The target was an SDR family NAD(P)-dependent oxidoreductase from Bacilli.

Target sequence: MNLDLRGKTALVTGSTSGIGKAIAASLAKEGASVIINGRRQEKVNQTIDELKGQFPEAVLQAAPYDLGTEKGCQSLLAAFPDGDI

Starting nanobody, numbered sequentially along the chain: QVQLQESGGGLVQTGGSLRLSCKASGRTSILRSMAWSRQAPGKQREFVASIILAAGNSYYSGSVKGRFTVSRDNAKETVYLQMNDLKPEDSAVYYCAAARKVYQGRYLNYYEYWGRGTQVTVSS

None of these binders was made or tested; all structures and binding effects are computed predictions.

## Step 1: Y110V

Y110, in the binder's CDR3, lay against target L60 and hydrogen-bonded to its backbone. Y110V neither helped nor hurt predicted binding, so the starting design remained the incumbent. Valine made no lasting contact, which suggested that the tyrosine's interactions were dispensable.

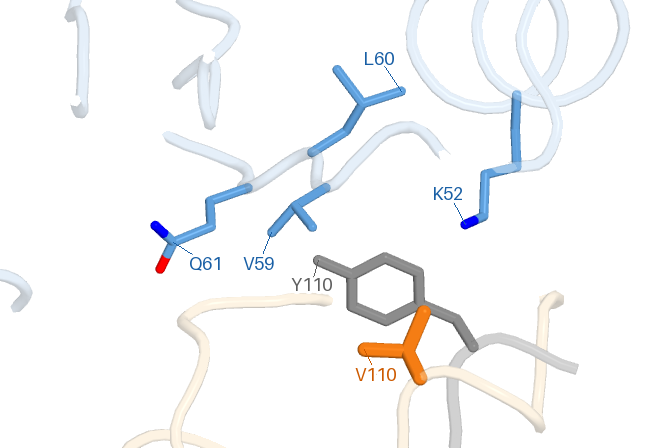
Y110V near target K52, V59, L60 and Q61, with the old side chain gray, the new one orange and target residues blue. Here and below, any dashes link polar atoms that lie close in one sampled model; the description keeps to bonds found in a majority of the models.

## Step 2: R32W

In CDR1, R32 formed a salt bridge with target D84. Next to the incumbent, the R32W variant was predicted to bind far worse. It could not be placed reliably on the target, probably because a bulky, neutral ring could not replace the charge pairing.

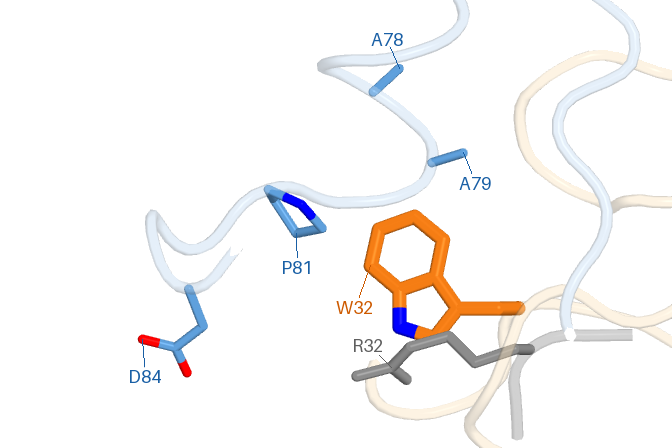
R32W near target A79, P81 and D84.

## Step 3: S58G

S58, in CDR2, hydrogen-bonded to target Q41 through its backbone. The S58G variant's modelled grip was looser than before, and its position was uncertain. Glycine has the same backbone atoms, so the lost side chain did not directly explain this; extra flexibility may have unsettled the segment.

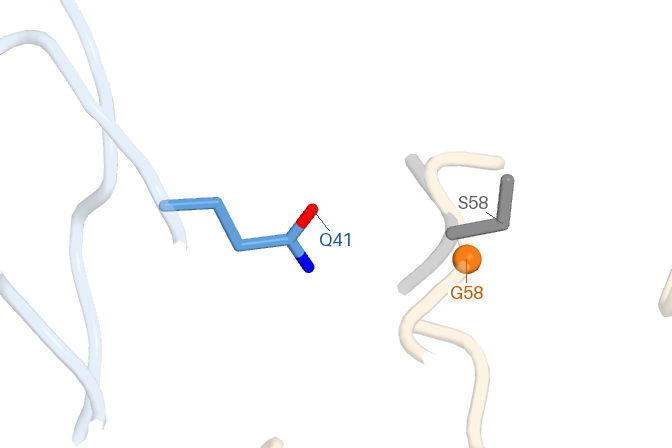
S58G beside target Q41.

## Step 4: V102Y

The backbone of CDR3 residue V102 hydrogen-bonded to target Q61 and A62, while its side chain rested on F80. The V102Y variant's computed affinity was far lower than the incumbent's. No convincing complex emerged. Tyrosine was probably too large for a spot held so close to the target's strand.

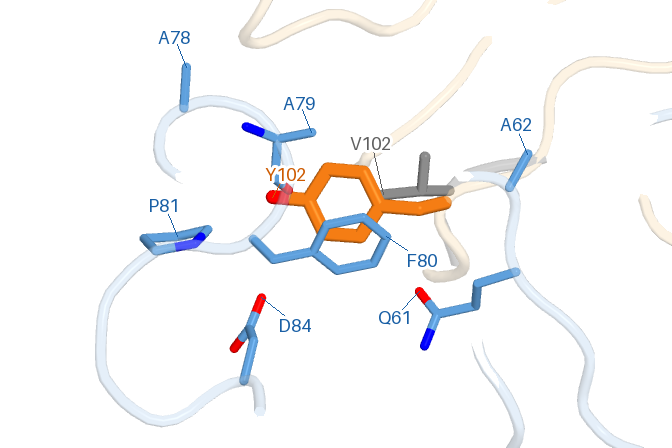
V102Y laid onto the earlier design's pose, near target Q61, A62 and F80.

## Step 5: Y59W

CDR2 residue Y59 lay across target Q41, E42 and N45, with a hydrogen bond to E42. If tested, Y59W would be expected to come out about level with the incumbent, and it was not kept. Tryptophan covered the same residues without that bond, suggesting that another aromatic face could do the job.

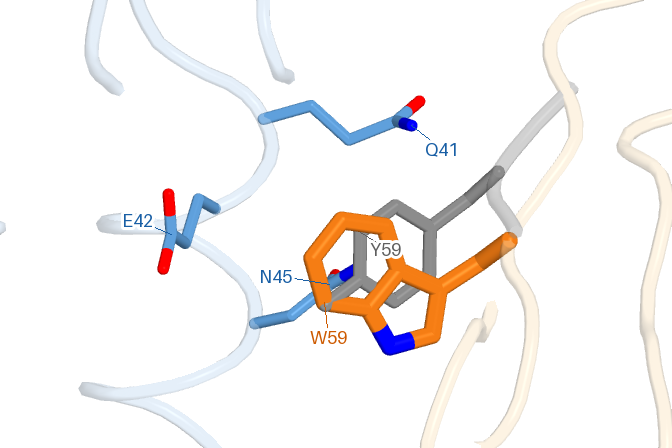
Y59W beside target Q41, E42 and N45.

## Step 6: G105Y

G105, in CDR3, only grazed target N45 and D49. The sequence containing G105Y bound about as tightly in the prediction, leaving the incumbent in place. Tyrosine settled against both residues and hydrogen-bonded to D49, but binder Y59 lost hold of target E42. The gains and losses may have cancelled.

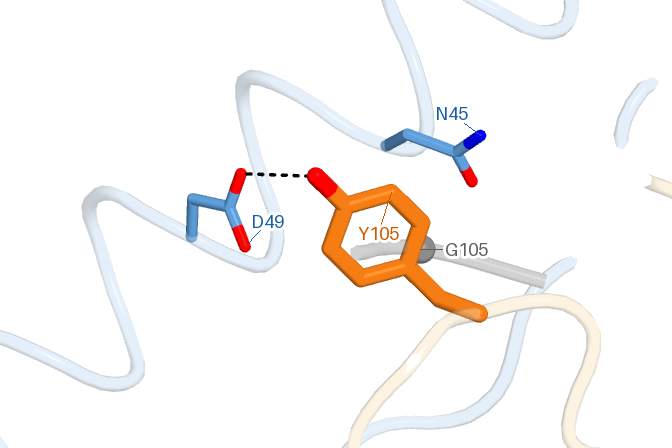
G105Y beside target N45 and D49.

## Step 7: G105P

G105P replaced the same glycine at the edge of target N45 and D49. This hurt predicted binding badly and left no dependable pose. Since the much larger tyrosine had fitted, the likely trouble was proline's rigid backbone distorting CDR3.

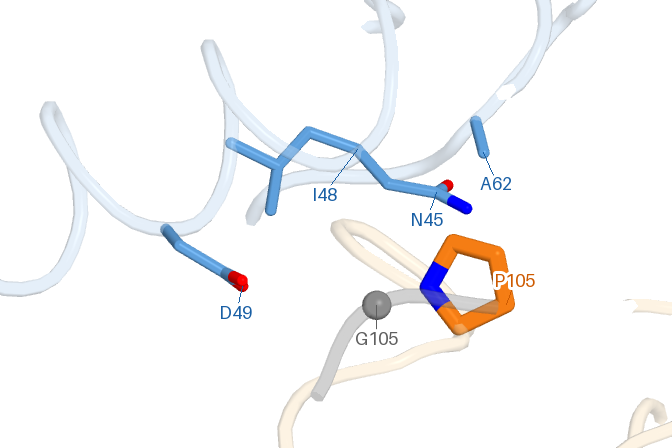
G105P laid onto the earlier design's pose, near target N45, I48 and D49.

## Step 8: Y59I

Y59I replaced the ring covering target Q41, E42 and N45 with a branched aliphatic side chain. The variant was predicted to bind worse than the incumbent, and its placement was unresolved. Hydrophobicity alone apparently could not substitute for a broad, flat surface against this helix.

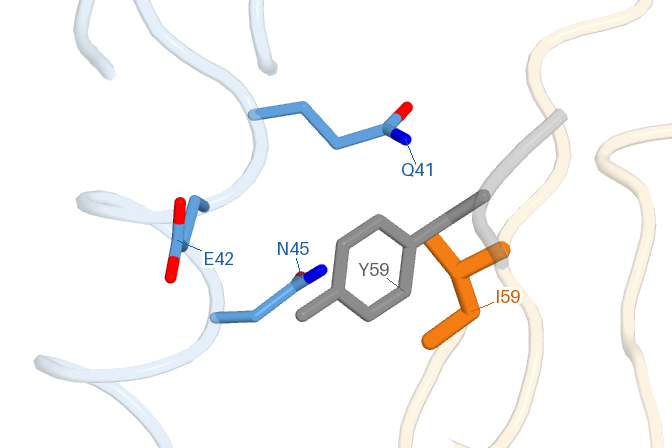
Y59I near target Q41, E42 and N45.

## Step 9: Y59F

Y59F removed only the hydroxyl from the tyrosine that hydrogen-bonded to target E42. The modelled grip was essentially no tighter or looser than before, so tyrosine stayed. Phenylalanine still lay on Q41 and E42, though no longer on N45. As with tryptophan, the ring seemed to matter more than the hydrogen bond.

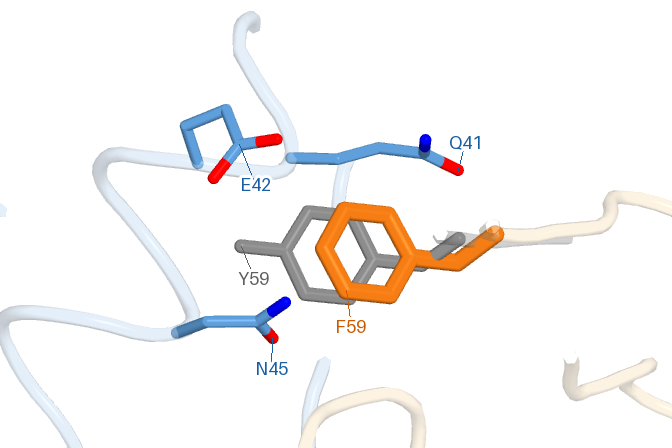
Y59F beside target Q41, E42 and N45.

## Step 10: A55N

In CDR2, A55 sat against target A79. The A55N variant's computed affinity was far lower than the incumbent's, with no trustworthy binding arrangement. A polar amide was probably costly to bury against this nonpolar patch.

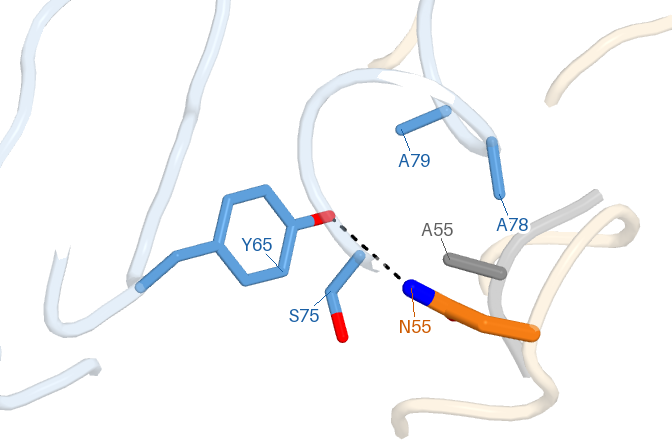
A55N near target Y65, S75, A78 and A79.

## Step 11: Y59K

Y59K put a positive charge in place of the ring on target Q41, E42 and N45. In a test, it would be expected to fall far behind the incumbent. Although E42 offered an opposite charge, no well-defined complex formed. Like isoleucine, lysine lacked the aromatic face that this position seemed to need.

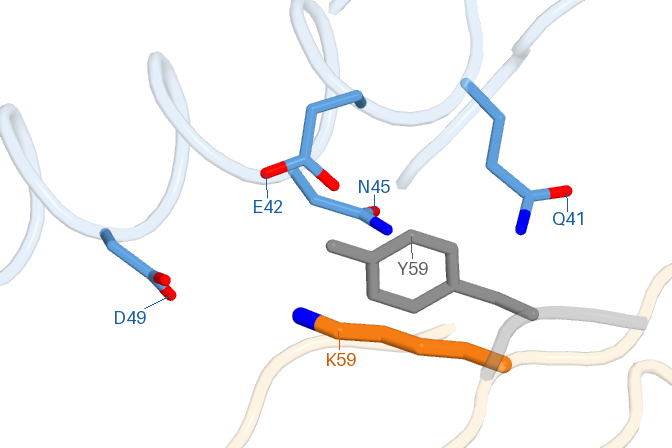
Y59K near target Q41, E42, N45 and D49.

## Step 12: Y110E

Y110E swapped the tyrosine that touched target L60 and its backbone for an acid. This sequence was predicted to bind far more tightly and became the incumbent.

Glutamate formed a salt bridge with target K52. Since valine had shown that merely removing the tyrosine changed little, the new charge pair was the likely source of the gain. CDR2 contacts also shifted: A55 moved from target A79 to Y65, A54 met target A78, and Y59 let go of target E42.

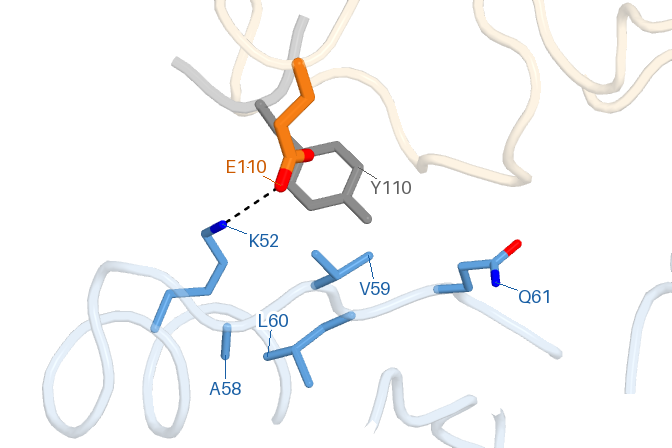
Y110E near target K52, V59, L60 and Q61.

## Step 13: Y107H

In the new incumbent, CDR3 residue Y107 lay against target D49 and K52 and hydrogen-bonded to D49. Y107H sharply reduced predicted binding. Histidine kept both interactions with D49 but lost K52, and binder K101 ended up near that like-charged lysine. The larger ring had probably helped organize the area around the new salt bridge.

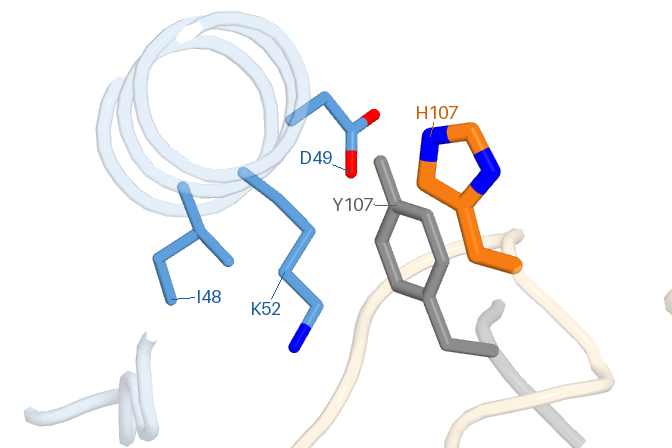
Y107H beside target I48, D49 and K52.

## Step 14: K101G

K101, in CDR3, rested on target strand residues V59 and Q61. Compared with the incumbent, the K101G variant bound far worse in the model. Glycine only brushed Q61, and new contacts from neighboring binder residues did not compensate. The long lysine side chain had probably supplied useful packing, and glycine may also have loosened the loop.

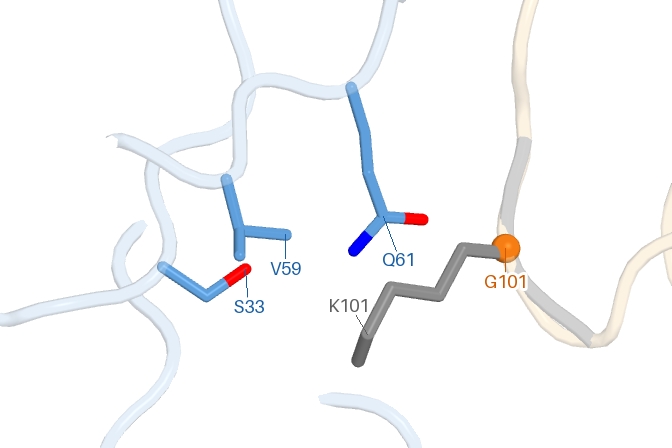
K101G near target S33, V59 and Q61.

## Step 15: A55V

Binder A55 now sat against target Y65. The A55V variant's predicted grip was tighter than before, and it took over as the incumbent. Valine kept Y65 and also reached S75, while binder N57 gained a hydrogen bond to target Q41. Given the asparagine result, this site seemed to welcome a little more bulk provided it was nonpolar.

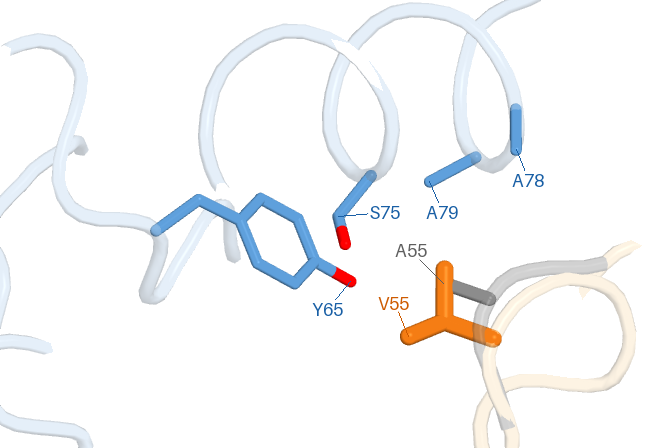
A55V beside target Y65, S75, A78 and A79.

## Step 16: Q104L

CDR3 residue Q104 touched target N45 and I48 and hydrogen-bonded to D49. The Q104L variant's computed affinity was higher than the incumbent's, so the mutation was carried forward. Leucine leaned on Q41 instead, with its backbone hydrogen-bonded to N45. Nonpolar packing along the helix may have been worth more than glutamine's hydrogen bond, which had to compete with water.

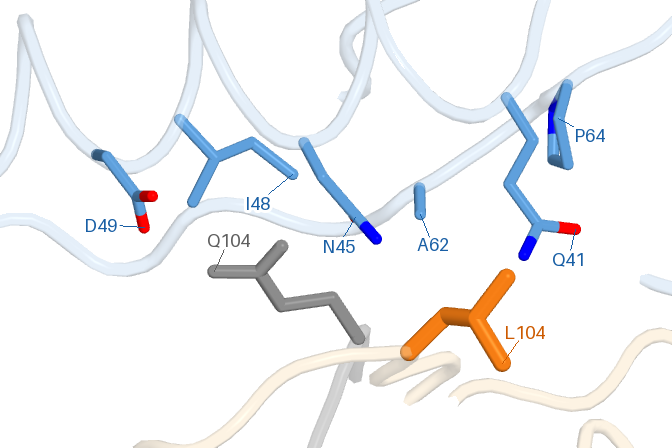
Q104L near target Q41, N45, I48 and D49.

## Step 17: V102L

V102 still touched target F80 and made backbone hydrogen bonds to Q61 and A62. If tested, V102L would be expected to land far behind the incumbent. Leucine kept all those interactions and added A79, while binder A54 lost target A78. The contacts alone did not explain so large a drop, but together with V102Y it suggested little room for anything bigger than valine.

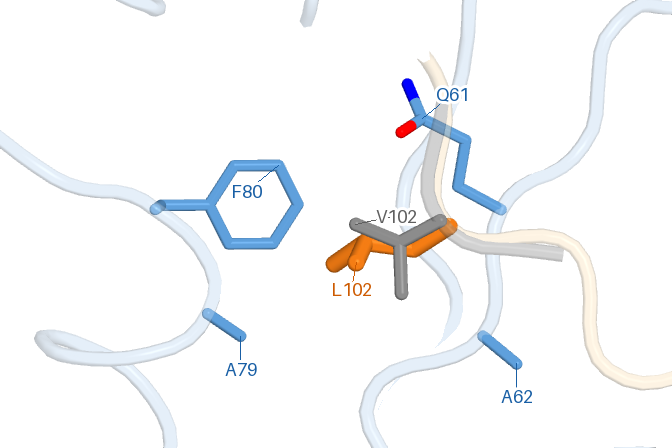
V102L beside target Q61, A62, A79 and F80.

## The resulting design

The best design overall was Y110E + A55V + Q104L. It was predicted to bind far better than the starting nanobody, with a confidently modelled interface.

Final sequence: QVQLQESGGGLVQTGGSLRLSCKASGRTSILRSMAWSRQAPGKQREFVASIILAVGNSYYSGSVKGRFTVSRDNAKETVYLQMNDLKPEDSAVYYCAAARKVYLGRYLNEYEYWGRGTQVTVSS

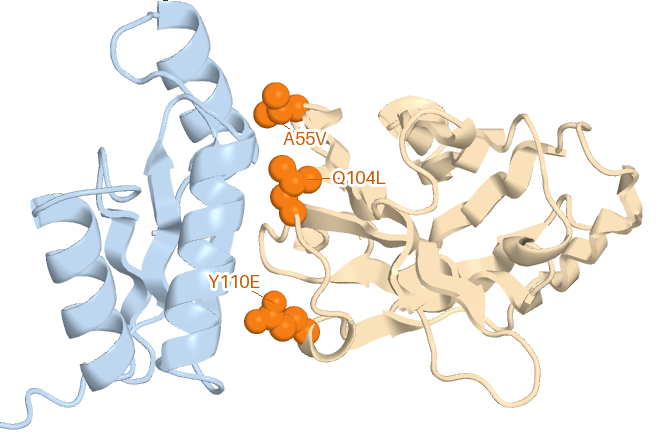
The whole final complex, with the target pale blue, the binder pale orange and side chains that differ from the start as orange spheres.

## What this target wanted

Along the target's strand at V59 to A62, the predictions favored a closely fitted CDR3: a long side chain at binder position 101, and a compact valine at 102 that touched F80 while its backbone paired with the strand.

They also favored complementary charges. Binder E110 paired with target K52, the change behind the largest predicted gain, and binder R32 paired with target D84. Binder R106 paired with target D49 as well, though it was never varied. On the target's helix, the preferred side chains were tyrosine at binder position 107, spanning D49 and K52, and leucine at 104, against Q41.

In CDR2, the models preferred a small hydrophobic residue at 55, against target Y65 and S75, and serine over glycine at 58. Position 59 needed an aromatic ring in the starting design, although it made no steady contact in the final one.

The predictions argued against enlarging 102, shrinking 107, placing glycine at 58 or 101, proline at 105 or a polar amide at 55, and giving up the charge at 32. Extra contacts alone, as with G105Y and V102L, did not guarantee better predicted binding.